# Reading a Nanobody Interface with a Legionella Anti-anti-sigma Factor

Our target is a putative anti-sigma-B factor antagonist from Legionella. Its site combines the N-terminal strand with a neighbouring helix.

Target sequence: MTTIKFKPETNLTFKTVVTVRNQLYQAMAESPAEKFCLDLSAVNHCDSAGLALIIEARKLCKQKNKIFDVVGISPETQSLAEFCGVKSLLQFA

Starting nanobody: QLQLVESGGGLVQAGGSMRLSCAASRNTENMGVGWHRQAPGKQRELVAKIGVYAEVYLDSVKGRFTISRDNTKNTVYLQMNSLKVEDTAVYYCAALDYSRGKEYWGQGTQVTVSS

Modelled complex:
Amino acid sequence: MTTIKFKPETNLTFKTVVTVRNQLYQAMAESPAEKFCLDLSAVNHCDSAGLALIIEARKLCKQKNKIFDVVGISPETQSLAEFCGVKSLLQFA
Amino acid sequence: QLQLVESGGGLVQAGGSMRLSCAASRNTENMGVGWHRQAPGKQRELVAKIGVYAEVYLDSVKGRFTISRDNTKNTVYLQMNSLKVEDTAVYYCAALDYSRGKEYWGQGTQVTVSS
């Protein structure tokens, strides 16, 4: 079993999300791996558009029968997810 | 047309670390470059690959091995930490040139992990 690790090096916000989304789709196309890991450890700021991208990534993985994993979620991003009622979509265990 | 030369293999104790290097004869930043390994009696398996936007890892090495690329030296590295006896294999560097549809392979380097 192999894992694609995609690590965006920019913020996940309304201003960046289209670019990051395109990179994510290209990363997924680079390999037929069974698991996709979104590594957010280099993301300094995430707004509601960024959360929507994370949710879209999870949905895309489900559609492709891939295991989705998110790592490196900042406390700010966790708090935003709780506020938006989507914390369970970001949990790993 | 593209030459790949591996280095850094050898004998190491379990729990130890080792770094493999793959020196390319030209720039590979727009290629998928990775490491495959083959243990005796087993099929060759992908260990790690660095692409344009993503890295790919075999799950049994994820968290212990890290692939990286230094485009100024045309070199791809595999940092192997927390080595286990089952990591013993010949490790091959491979590059896929998407524009030409060609694969290039190194000759391999032996990694032996002793208990």

Every structure and binding effect here is computed rather than measured. Numbering is sequential along each chain, with no antibody scheme.

Initially, binder E55, Y57 and D59 form backbone hydrogen bonds with target K5, T3 and M1, while the preceding stretch of CDR2 meets the helix around target E30. Each mutant is built from and compared with the reference, our best nanobody so far.

## V56M

Problem: Give me a call on V56M: keep, cut, or indifferent?

Solution: Cut; predicted binding worsens. In CDR2, V56 rests against target T2 and I4. The mutant cannot be placed reliably, so we can only infer that the longer methionine fits poorly.

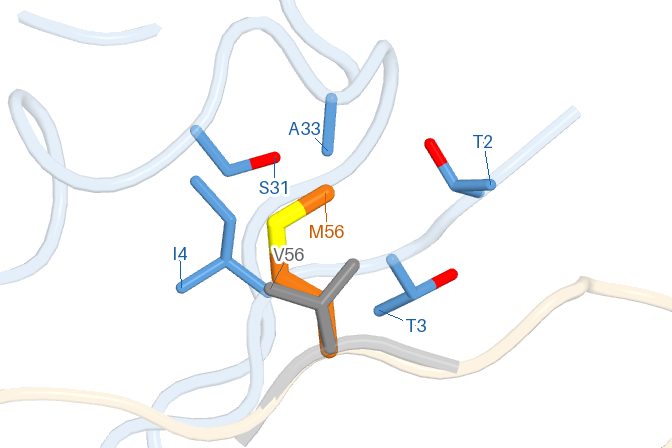
V56M overlaid on the reference pose near target T2, I4 and S31, with the old side chain gray, the new orange and the target blue. These views use one predicted model apiece and draw its polar contacts as dashes; some don't hold up in repeat predictions, and the text doesn't count them.

## V52I and Y53G

Problem: Is binding impaired by V52I with Y53G?

Solution: Yes, severely, the prediction says. Both original CDR2 backbones hydrogen-bond to target E30, and the tyrosine lies against target F6, Q23, Q26 and A27. The mutant's placement is uncertain. Losing that broad ring is a plausible cause, but the mutations are not separated.

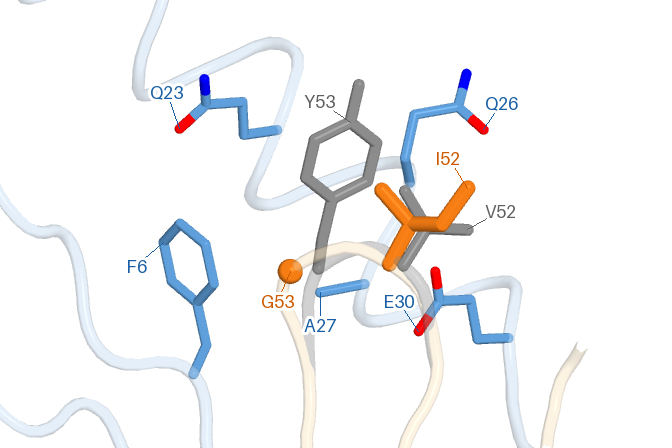
V52I and Y53G overlaid on the reference pose beside target F6, Q23, Q26, A27 and E30.

## K49Q and G51Y

Problem: Following K49Q and G51Y, how does the binder compare with the reference?

Solution: It is predicted to bind far worse. In CDR2, K49 hydrogen-bonds to the backbone of target E30, a residue G51 only grazes. No dependable arrangement emerges for the mutant; lost charge, added bulk or both could be responsible.

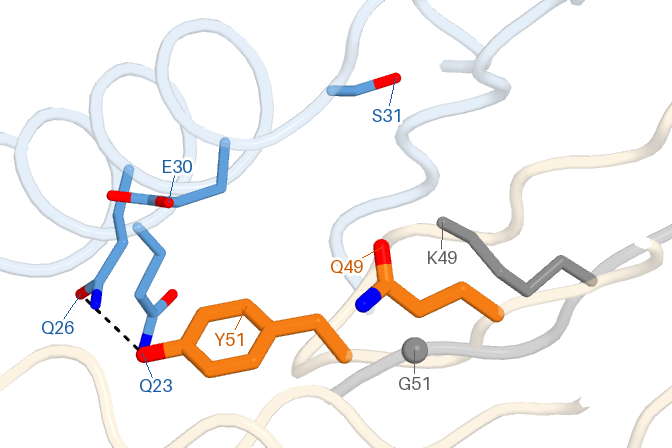
K49Q and G51Y with target Q23, Q26, E30 and S31.

## Y98R

Problem: Your call on Y98R: keep, cut, or indifferent?

Solution: Keep; predicted binding improves greatly, making this the reference. In CDR3, Y98 brushes target E30, while the arginine holds no consistent contact. Its positive charge may favor approach to that glutamate, but direct contacts do not explain the gain.

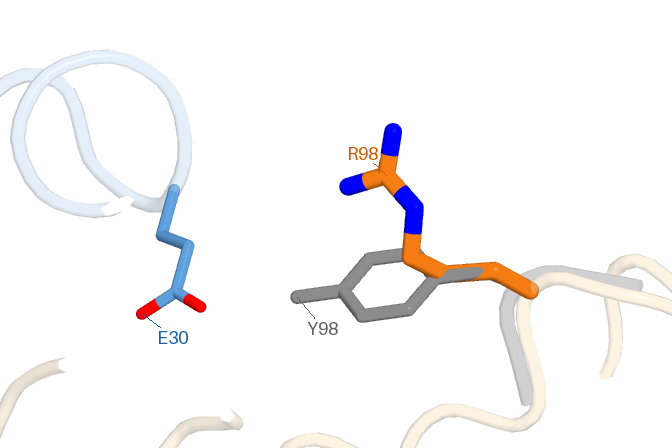
Y98R with target E30.

## L58I

Problem: Is binding impaired by L58I?

Solution: Yes, it is predicted to weaken. Either side chain at this CDR2 position only skims target M1 and T2. Binder Y53 gains contact with target F6, while framework residue D59 loses target T2 and K35. These shifts do not establish a cause.

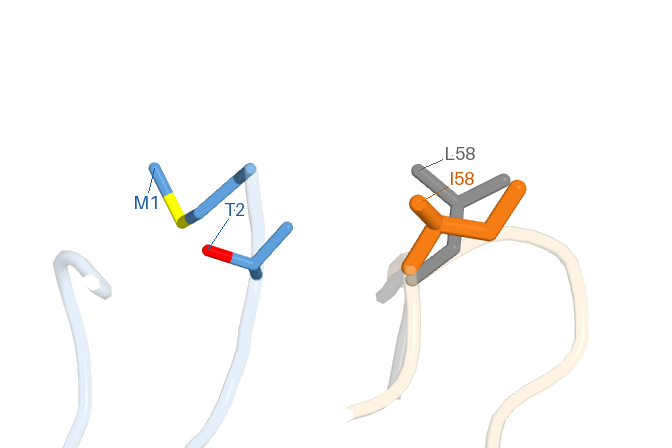
L58I beside target M1 and T2.

## A54H

Problem: Following A54H, how does binding compare with the reference?

Solution: It is computed to be far worse. In CDR2, A54 sits against target A27, and its backbone bonds to target E30. Histidine touches target I4, A27 and E30, but the backbone bonds from binder positions 52 through 54 disappear, and binder Y53 trades target A27 for F6. The larger ring probably displaces the loop.

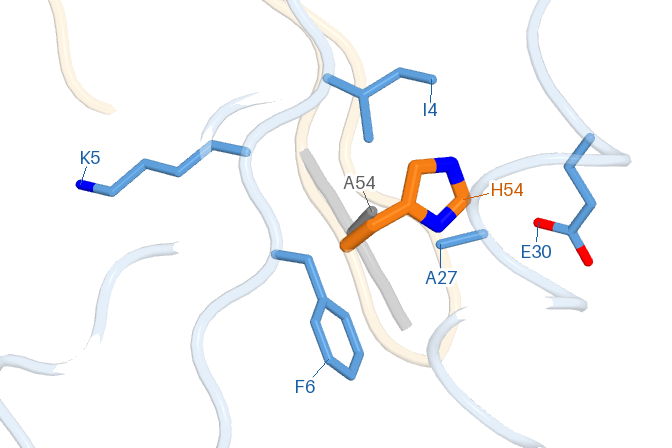
A54H among target I4, F6, A27 and E30.

## A54V

Problem: Keep, cut, or indifferent: what about A54V?

Solution: Cut; predicted binding worsens sharply. Alanine's fit against target A27 gives way to an uncertain placement. Taken with histidine, valine suggests there is little room beyond a methyl group.

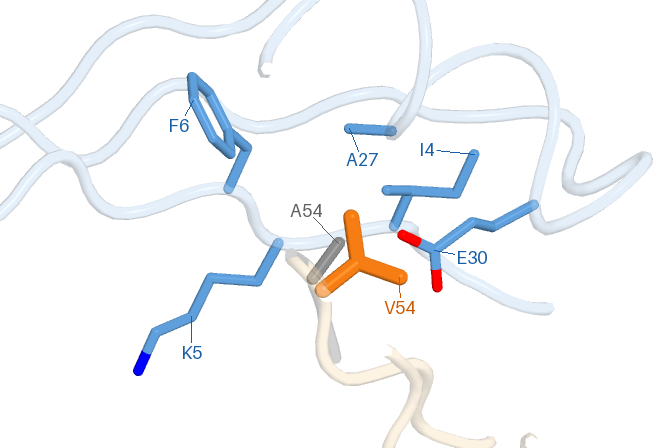
A54V among target I4, F6, A27 and E30.

## Y57F and L58A

Problem: Do Y57F and L58A together impair binding?

Solution: No, predicted binding is preserved, and the reference stays. In CDR2, F57 retains the backbone bond to target T3, which needs no tyrosine hydroxyl, and A58 still grazes target M1 and T2. Binder D59 again loses target T2 and K35, so that loss need not be costly.

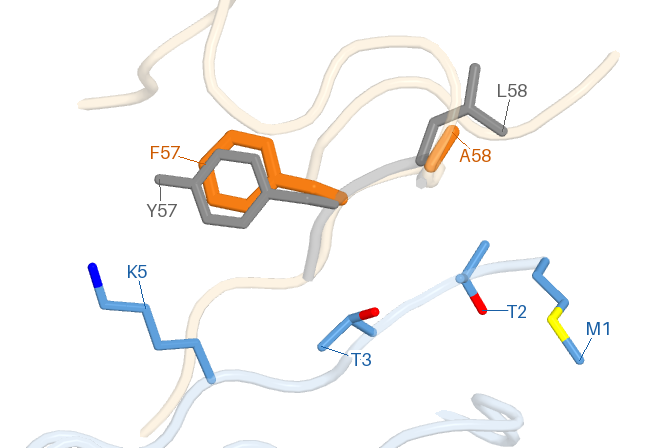
Y57F and L58A along target M1, T2, T3 and K5.

## L58M

Problem: After L58M, how does the binder compare with the reference?

Solution: It is expected to bind worse. Flexible methionine, like leucine, hardly reaches target M1 and T2. The surrounding contacts shift as with L58I, again leaving the decline unexplained.

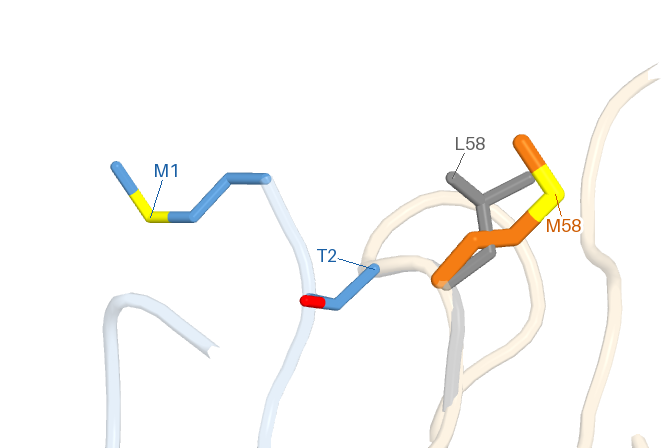
L58M beside target M1 and T2.

## G51R

Problem: Give me a call on G51R: keep, cut, or indifferent?

Solution: Cut; modelled binding worsens greatly. Glycine lightly touches target E30, whereas the mutant has no trustworthy placement. Arginine might attract a glutamate, but this loop seems to need glycine's small size or backbone freedom.

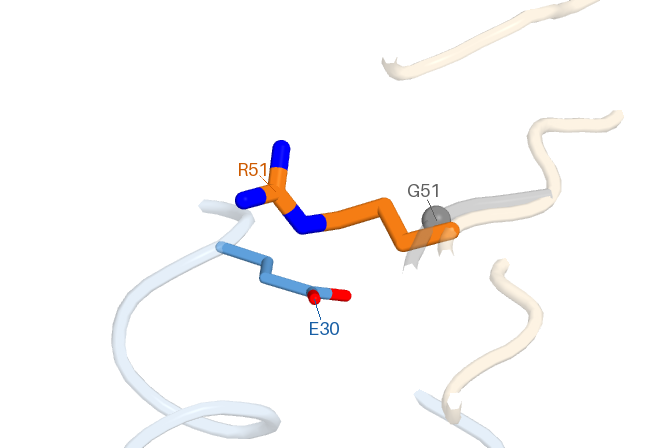
G51R overlaid on the reference pose near target E30.

## G51H

Problem: Is binding impaired by G51H?

Solution: Yes, impaired in the prediction. Histidine contacts target E30 more fully than glycine does, but binder K49 loses its hydrogen bond there. Binder Y53 swaps target A27 for F6, and binder D59 loses target K35. Added bulk apparently disturbs its neighbours.

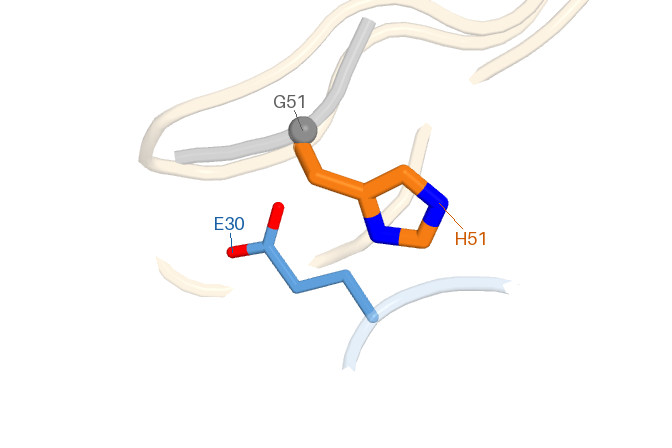
G51H beside target E30.

## L58Y

Problem: Following L58Y, where does the binder stand against the reference?

Solution: It is predicted to bind worse. Even tyrosine's ring only skims target M1 and T2, with the same surrounding shifts as L58I. Perhaps this position matters through the nanobody's own structure; the contacts cannot tell us.

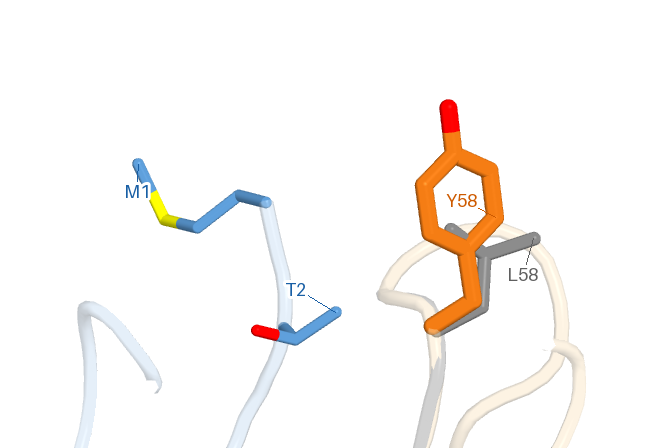
L58Y beside target M1 and T2.

## Y57E

Problem: Your call on Y57E: keep, cut, or indifferent?

Solution: Keep; predicted binding improves, and Y57E joins Y98R in the reference. The backbone bond to target T3 persists. Binder K49 gains packing and a salt bridge with target E30, and binder Y53 reaches target F6, while binder positions 52 through 54 lose their backbone bonds to E30. The benefit may come indirectly from this rearrangement.

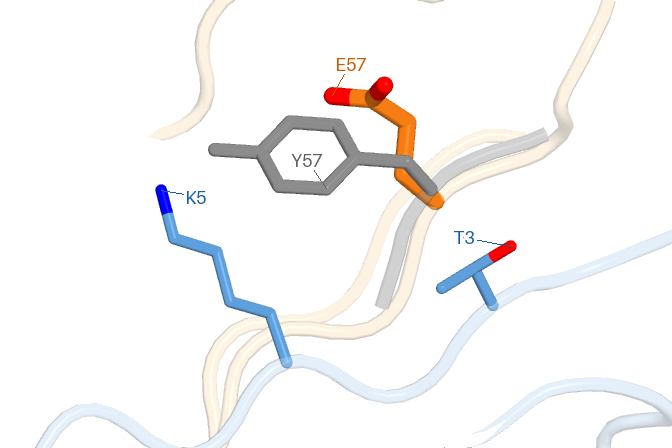
Y57E beside target T3 and K5.

## V52R and L96E

Problem: Is binding impaired by V52R with L96E?

Solution: Not at all; predicted binding is enhanced, and both enter the reference. In CDR2, R52 only brushes target E30, as valine does. In CDR3, L96 has no lasting target contact, while E96 sits near target E30, where two negative charges should repel. The contacts do not explain the gain, and neither mutation earns separate credit.

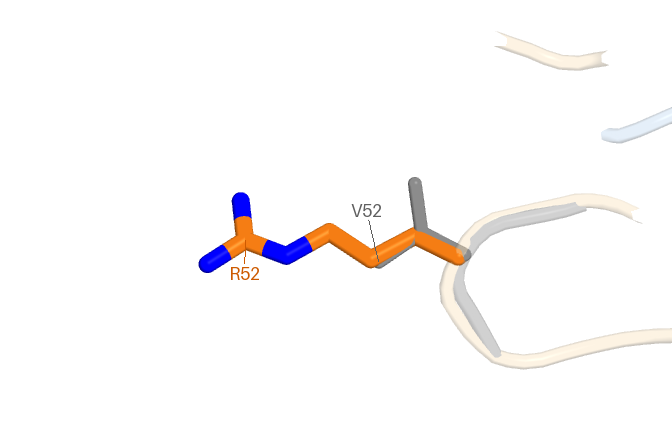
V52R, with no target residue near enough to draw.

## E57L

Problem: Following E57L, how does the binder compare with the reference?

Solution: It is predicted to bind comparably, so glutamate stays. Leucine preserves the backbone bond to target T3, suggesting that a negative charge is dispensable here.

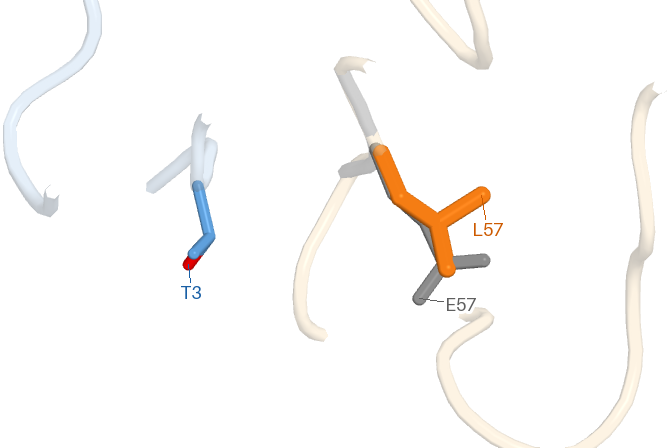
E57L beside target T3.

## E57I

Problem: Keep, cut, or indifferent: what about E57I?

Solution: Indifferent; computed binding is flat, and the reference holds. Branched isoleucine also maintains the bond to target T3, as we would expect of a backbone interaction. Binder D59 regains target T2 without evident benefit.

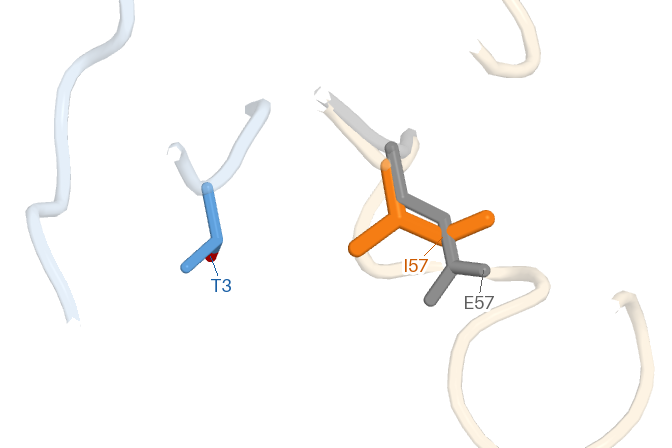
E57I beside target T3.

## K49N

Problem: Is binding impaired by K49N?

Solution: Yes, the predicted loss is large. Lysine offers target E30 packing, a salt bridge and a hydrogen bond to its backbone. Asparagine makes no persistent contact, and binder A54, V56 and E96 also lose their proximity to E30. Lysine's reach and charge probably anchor this region.

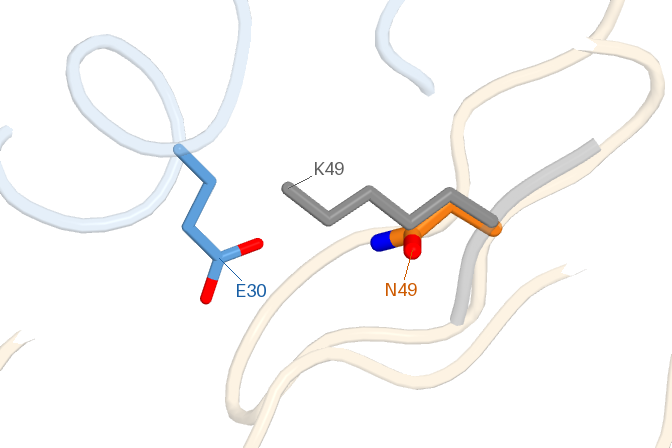
K49N with target E30.

## What this target wants

The best design carries V52R, Y57E, L96E and Y98R, and is predicted to bind far better than the start, with a confidently modelled interface.

Final sequence: QLQLVESGGGLVQAGGSMRLSCAASRNTENMGVGWHRQAPGKQRELVAKIGRYAEVELDSVKGRFTISRDNTKNTVYLQMNSLKVEDTAVYYCAAEDRSRGKEYWGQGTQVTVSS

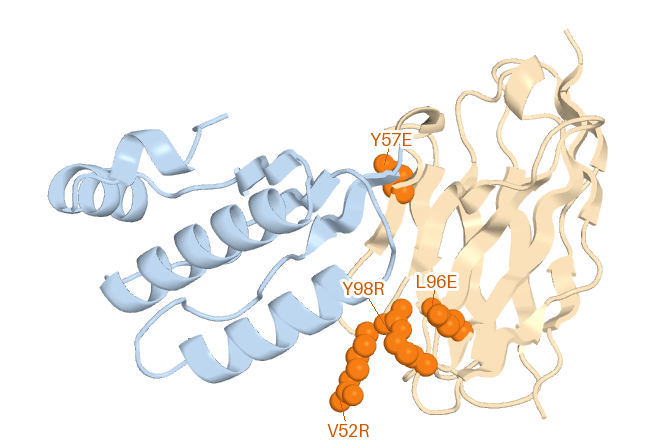
The final complex, with the target pale blue, the binder pale orange and side chains differing from the start as orange spheres.

Along the target's strand, the predictions favor backbone pairing: binder E55, E57 and D59 with target K5, T3 and M1. At binder position 57, glutamate outranks tyrosine, and leucine or isoleucine serves about as well as glutamate.

At the helix, they favor a long, positive side chain, binder K49, against target E30. Binder R98, the largest improvement from a lone mutation, hydrogen-bonds in the final complex to the backbones of target A29 and E30. Binder Y53 lays an aromatic surface against target F6, Q23 and Q26, although its contribution is never isolated.

Around these contacts, the predictions favor compact binder residues, G51, A54 and V56, and leucine over isoleucine, methionine or tyrosine at position 58. They argue against trading K49 for a shorter, neutral residue or crowding CDR2, even when the added bulk makes new contacts.